# Tuning a nanobody against ribosomal protein uS17

The target is bacterial small ribosomal subunit protein uS17: MERGRRKVRVGRVVSNKMDKTIVVSVEDFVRHPLYNKPVKRTKKFKAHDENNVCSIGDRVRIMETRPLSKDKRFRLVDVIEKVK

The starting nanobody, numbered sequentially: QVQLVETGGGLVQPGGSLRLSCTASGFTFKYSAMNWVRQAPGKGLEWLSSIFIDASYRLYADSVKGRFTISRDNAKNTLYLQMNSLQPDDTAVYFCAKLDGDSEDPNDLYWGQGTQVTVSS

Modelled complex:
Amino acid sequence: MERGRRKVRVGRVVSNKMDKTIVVSVEDFVRHPLYNKPVKRTKKFKAHDENNVCSIGDRVRIMETRPLSKDKRFRLVDVIEKVK
Amino acid sequence: QVQLVETGGGLVQPGGSLRLSCTASGFTFKYSAMNWVRQAPGKGLEWLSSIFIDASYRLYADSVKGRFTISRDNAKNTLYLQMNSLQPDDTAVYFCAKLDGDSEDPNDLYWGQGTQVTVSS
Repeated sequence: MERGRRKVRVGRVVSNKMDKTIVVSVEDFVRHPLYNKPVKRTKKFKAHDENNVCSIGDRVRIMETRPLSKDKRFRLVDVIEKVK
Repeated sequence: QVQLVETGGGLVQPGGSLRLSCTASGFTFKYSAMNWVRQAPGKGLEWLSSIFIDASYRLYADSVKGRFTISRDNAKNTLYLQMNSLQPDDTAVYFCAKLDGDSEDPNDLYWGQGTQVTVSS
């Protein structure tokens, strides 16, 4: 199913223990309100990996879809960098 | 280096069909999402379709939905675009493209030389 706006995230795989499911860690930078300097903020997203192709440490691109389960709203787009 | 070579373009009458092919090399094709884009004379690039690493997940622009079908054969490193019900407005150079996440520009595309499609009476 195709929609007009879909959010894309790039991050690293931190878990692949569940079948057809990866957890991707995505980093962002926000301005710290007290120290007035950029700080790293990390969020984790569950994404669908239909063919179980990802390994921990892979750099991946994921895209928001309709919810696939209670906590899974993303699907694997491609693998940007494979861990050796 | 990334190389993408499009073939299958040509001249067709309105209502006709063409199948475009794109042979890929210089990267791991099966790990890449692939795209078709086109450029009509004097216009910018228009995204047409994407196919993800899970080849069953496919996206289409509204202008081509129902008429074009993207597919891939990972064993042959080949991307396809089946184009049906072609109209004069589909006249353009067609390119296959891949996204590259290693540059400072998150929307960088690698694209080939293109293949000309001309739809005319």

The structures and binding effects described here, however plausible, are predictions rather than measurements.

## Round 1

Problem: Does L99W, in the nanobody's CDR3 loop, do anything to binding?

Solution: Yes, it strengthens predicted binding. Leu99 touches the target's Arg61, while tryptophan also reaches its Met1 and Val77, so the broader ring probably buries more surface. This becomes the best design so far.

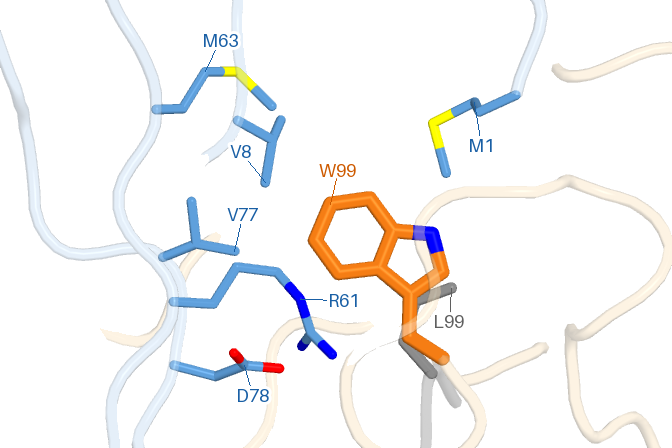
L99W (old side chain gray, new orange) with target residues in blue, including Met1, Arg61 and Val77. In every panel, a dashed line is a polar contact in that particular model; the discussion ignores those that don't recur across predictions.

## Round 2

Problem: Is the A33R/F52I/P106Y variant a stronger binder?

Solution: No, it is predicted to be far weaker, with no reliable binding arrangement. Beforehand, Ala33 rests against target Val77 and Asp78, Phe52 against target Met63, Arg75 and Val77, and Pro106 against target Met1. Arginine may crowd alanine's spot, but no mutation can be blamed individually.

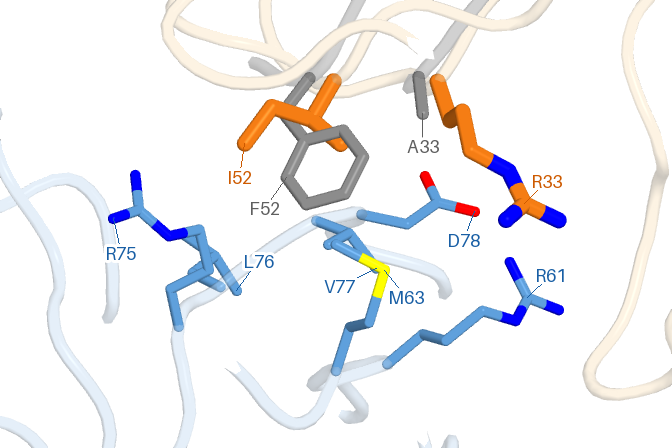
A33R/F52I near target Met63, Arg75, Val77 and Asp78.

## Round 3

Problem: Judge Y31W, in CDR1: does binding drop?

Solution: Yes, predicted binding drops sharply, leaving no trustworthy complex. Tyr31 lies against target Val79 and Lys82, sharing a backbone hydrogen bond with the valine. These contacts don't explain why another aromatic fares so poorly.

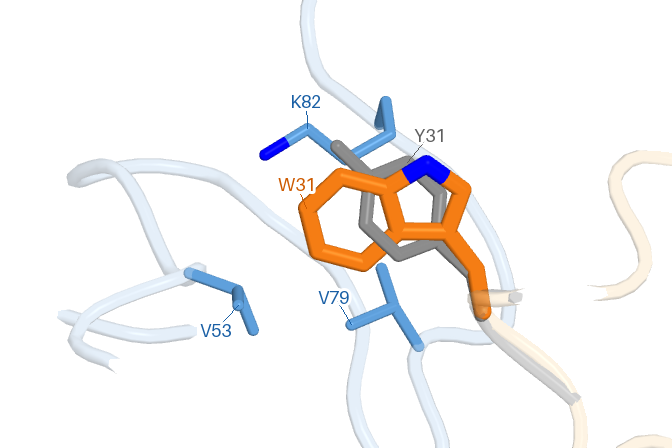
Y31W laid onto the earlier pose, beside target Val53, Val79 and Lys82.

## Round 4

Problem: What is the expected affinity change for D100K, in CDR3?

Solution: None to speak of. Asp100 has no steady partner, while Lys100 makes a backbone hydrogen bond to target Arg61. The charge reversal seems tolerated, but it isn't kept here.

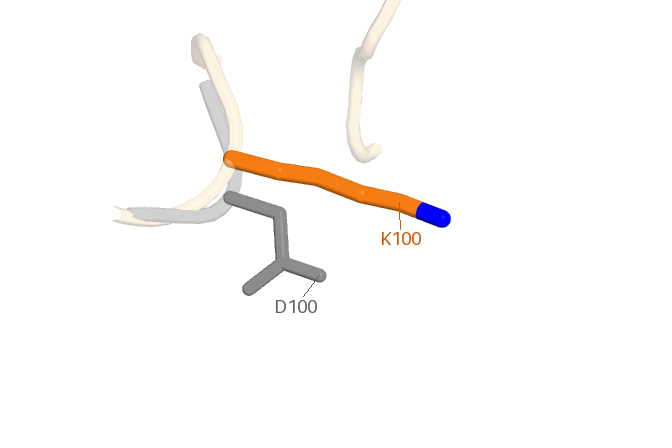
D100K, with no target residue close enough to draw.

## Round 5

Problem: Does Y31W/F52L/D100K affect binding at all?

Solution: Not really, it is predicted to be neutral. Trp31 keeps tyrosine's contacts and adds target Val53, Leu52 loses target Met63, and Lys100 again bonds to target Arg61. Tryptophan can apparently fit at 31, depending on the accompanying mutations. L99W alone remains the best design so far.

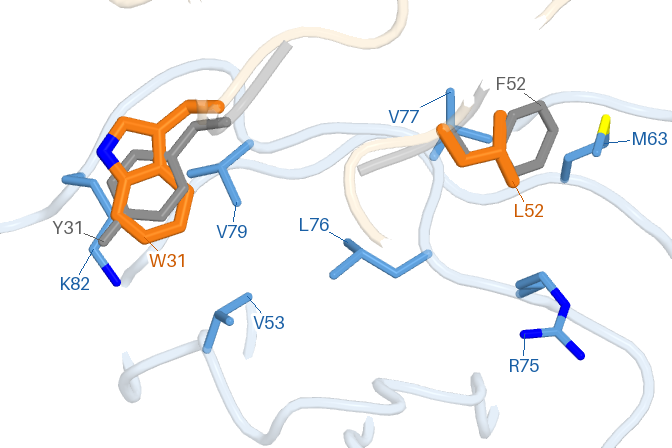
Y31W/F52L with target Val53, Met63, Val77 and Val79.

## Round 6

Problem: Is Y31D/Y57G/G101L a stronger binder?

Solution: No, modelled binding is far weaker, and the nanobody finds no convincing placement. It gives up the rings of Tyr31 and of Tyr57, which met target Thr65 and Arg75. Leucine might also strain CDR3 where Gly101 made a backbone hydrogen bond to target Arg61.

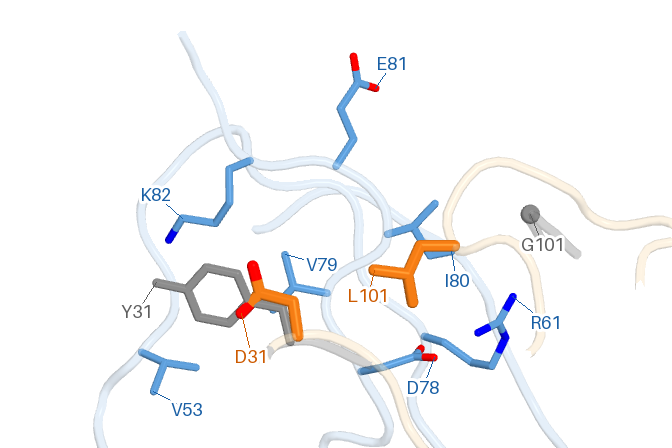
Y31D/G101L laid onto the earlier pose, near target Arg61, Val79 and Lys82.

## Round 7

Problem: Judge Y31K: does binding drop?

Solution: Yes, predicted binding falls steeply, with no dependable pose. Lysine probably covers target Val79 less well than a ring does, and it would bring positive charge near target Lys82.

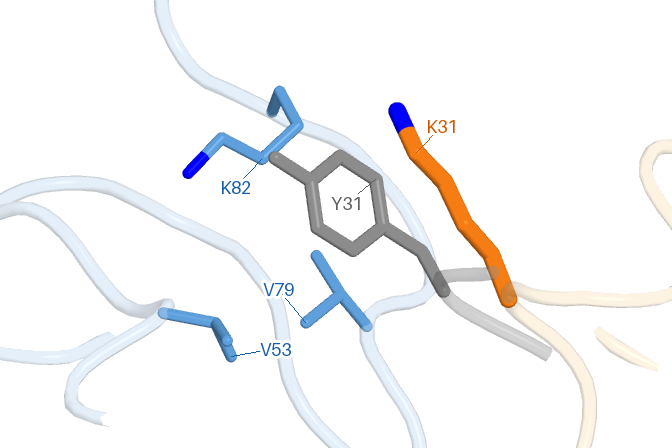
Y31K beside target Val53, Val79 and Lys82.

## Round 8

Problem: What affinity change is expected for F52L alone, in CDR2?

Solution: A large decrease, with no credible complex. Phenylalanine spans target Met63, Arg75 and Val77, and the smaller leucine may leave that patch underfilled. Round 5 tolerates the same mutation, however, so its cost seems to depend on context.

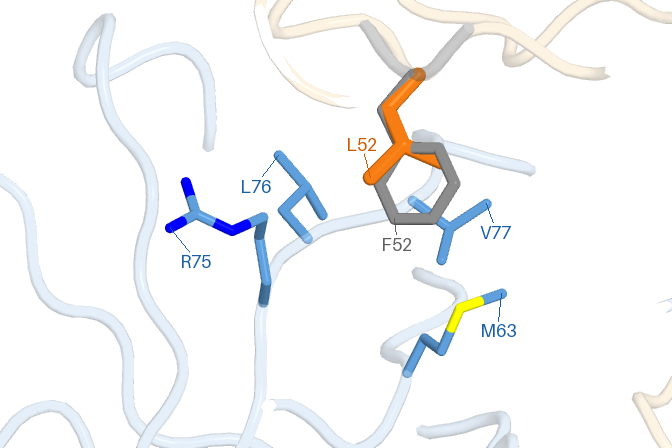
F52L beside target Met63, Arg75 and Val77.

## Round 9

Problem: Does S50D/L59V/D105R do anything to binding?

Solution: Yes, it weakens predicted binding. In CDR2, Ser50 grazes target Met1, whereas Asp50 forms a salt bridge with target Arg3. Position 59 stays marginal, and 105 has no steady contact either way. The contacts don't explain the loss, but a new salt bridge evidently guarantees nothing.

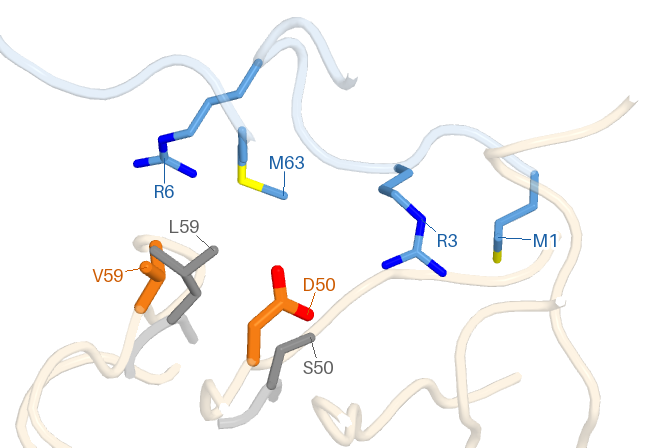
S50D/L59V near target Met1, Arg3, Arg6 and Met63.

## Round 10

Problem: Is Y31R/F52W/D102E a stronger binder?

Solution: No, it is computed to be much weaker, and its placement is uncertain. The aromatics at 31 and 52 change along with Asp102, which formed a salt bridge with target Arg59. Charge at 31 or bulk at 52 could be responsible.

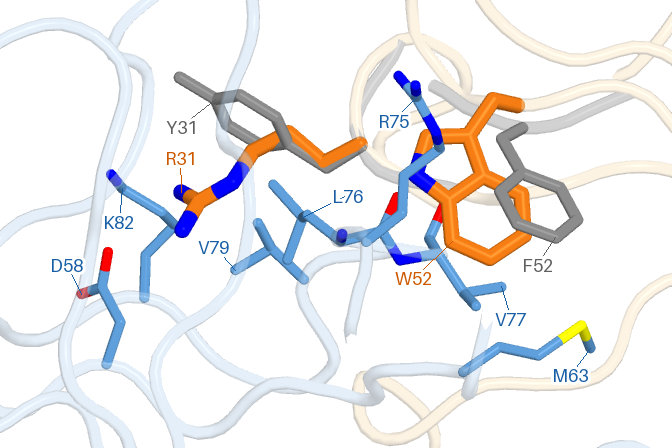
Y31R/F52W laid onto the earlier pose, near target Met63, Val77, Val79 and Lys82.

## Round 11

Problem: Judge D54E/Y57K/D102T: does binding drop?

Solution: Yes, predicted binding plunges, and no clear pose emerges. Asp54 and Asp102 paired with target Arg75 and Arg59, respectively. Lengthening one acid and removing the other may disrupt both salt bridges, while Lys57 would replace a ring with positive charge beside target Arg75.

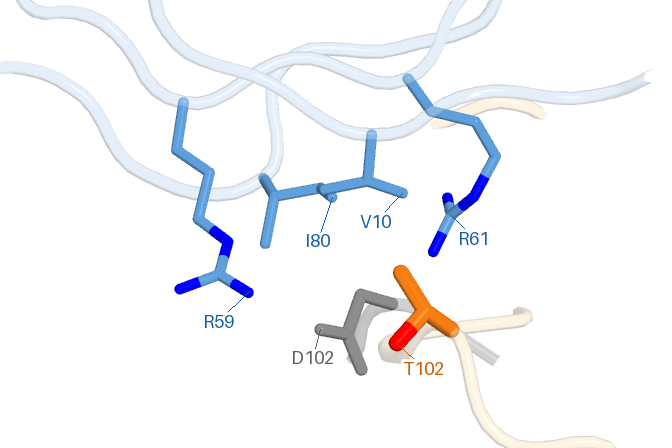
D102T laid onto the earlier pose, near target Val10, Arg59 and Arg61.

## Round 12

Problem: What is the expected affinity change for S32G, in CDR1?

Solution: A decrease. Serine and glycine both only brush target Asp78, so contacts offer little explanation. Glycine's flexibility may loosen the loop holding the binder's Tyr31 and Ala33.

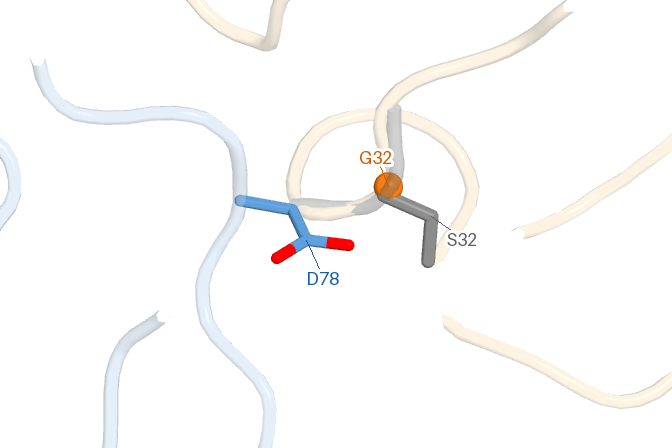
S32G beside target Asp78.

## Round 13

Problem: Does F52M/S103W/E104W change binding at all?

Solution: Yes, it greatly weakens modelled binding. Met52 keeps target Met63 and Val77 but loses Arg75. In CDR3, Trp103 stays peripheral, while Trp104 settles against target Arg3 and Val8, where glutamate made little contact. That added packing apparently cannot offset the combined cost.

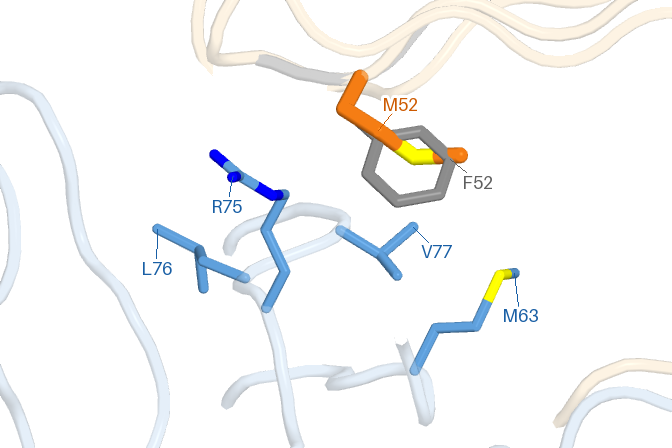
F52M beside target Met63, Arg75 and Val77.

## Round 14

Problem: Is Y31W/W99P/D100K a stronger binder?

Solution: Yes, it is predicted to be stronger. Trp31 adds target Val53, and Lys100 gains the backbone hydrogen bond to target Arg61. Pro99 keeps target Arg61 but gives up Met1 and Val77. Proline may stiffen CDR3 in a useful shape, though its contribution isn't isolated. All three mutations carry forward in the best design so far.

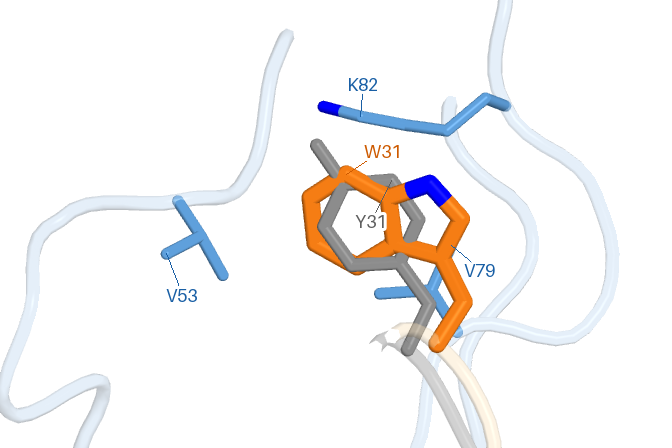
Y31W beside target Val53, Val79 and Lys82.

## Round 15

Problem: Judge F52S: does binding drop?

Solution: Yes, predicted binding drops heavily, with no believable docking. Small, polar serine probably cannot replace the ring's coverage of target Met63, Arg75 and Val77.

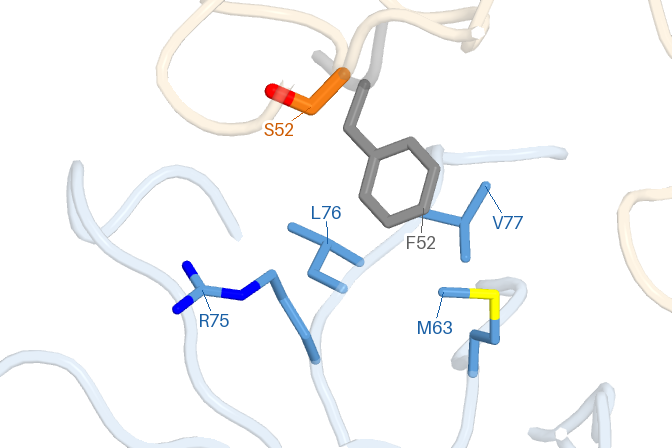
F52S laid onto the earlier pose, beside target Met63, Arg75 and Val77.

## Round 16

Problem: What affinity change is expected for A33R/F52E/L59Y?

Solution: A large decrease, leaving the complex unresolved. Leu59 only skims the target, so the likelier cause is swapping Ala33 and Phe52 for charged residues beside the target's hydrophobic Val77.

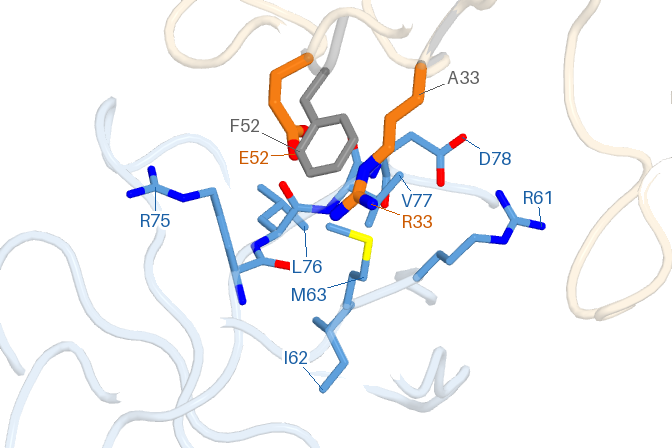
A33R/F52E laid onto the earlier pose, near target Met63, Arg75, Val77 and Asp78.

## Round 17

Problem: Does D102I, in CDR3, do anything to binding?

Solution: Not really, the prediction is neutral. Isoleucine forfeits the salt bridge to target Arg59 but still leans on it and adds target Val10. Hydrophobic packing may compensate for the lost charge pair. Asp102 stays.

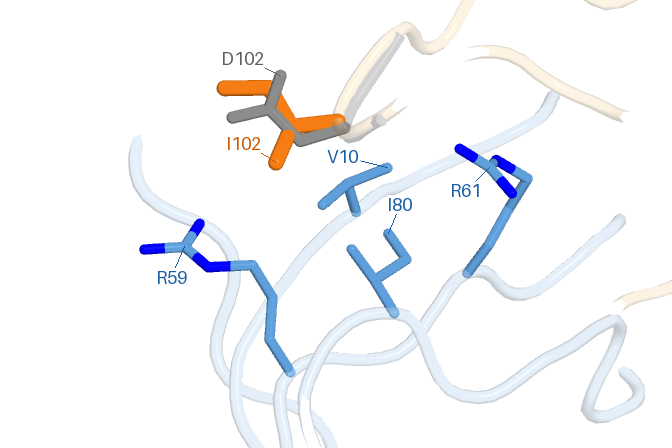
D102I near target Val10, Arg59 and Arg61.

## Round 18

Problem: Is F52L/P99H/E104L a stronger binder?

Solution: No, it is predicted to be weaker. Leu52 loses target Met63, and Leu104 keeps its packing but loses glutamate's hydrogen bond to the backbone of target Val10. His99 still touches target Arg61, yet the binder's Ala33 and Lys100 lose their backbone hydrogen bonds to the target. Several small losses may add up.

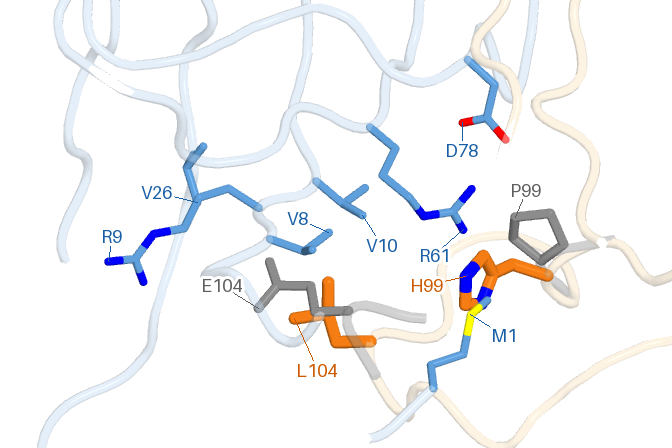
P99H/E104L near target Val8, Arg9, Val10 and Arg61.

## What this target wants

The best design overall comes from round 14 and is predicted to bind far better than the start, with moderate confidence in its interface. It carries Y31W/L99P/D100K: QVQLVETGGGLVQPGGSLRLSCTASGFTFKWSAMNWVRQAPGKGLEWLSSIFIDASYRLYADSVKGRFTISRDNAKNTLYLQMNSLQPDDTAVYFCAKPKGDSEDPNDLYWGQGTQVTVSS

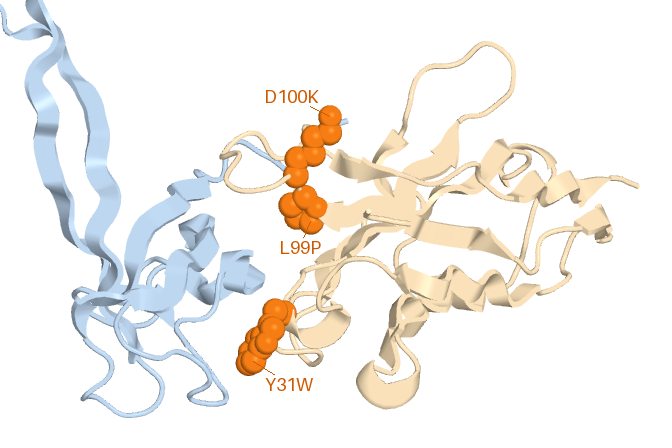
The final complex, with the target pale blue, the binder pale orange and side chains that differ from the start as orange spheres.

The predictions favor a binder that grips the target strand from Arg75 to Val79, with backbone hydrogen bonds from binder positions 31, 33 and 53. They favor phenylalanine at 52 and an aromatic at 31, where tryptophan succeeds only alongside other mutations. Small Ala33 and the salt bridge from Asp54 to target Arg75 look worth keeping, though neither is tested alone.

In CDR3, they favor Pro99 and Lys100 together with CDR1's Trp31. That design holds target Arg61 through backbone hydrogen bonds and reaches target Val10 with Glu104, while position 102 accepts aspartate or isoleucine.

The predictions argue against charge at 31, glycine at 32, and small or polar residues at 52. They also favor judging mutations in combination, since one that is costly alone can belong to a better design.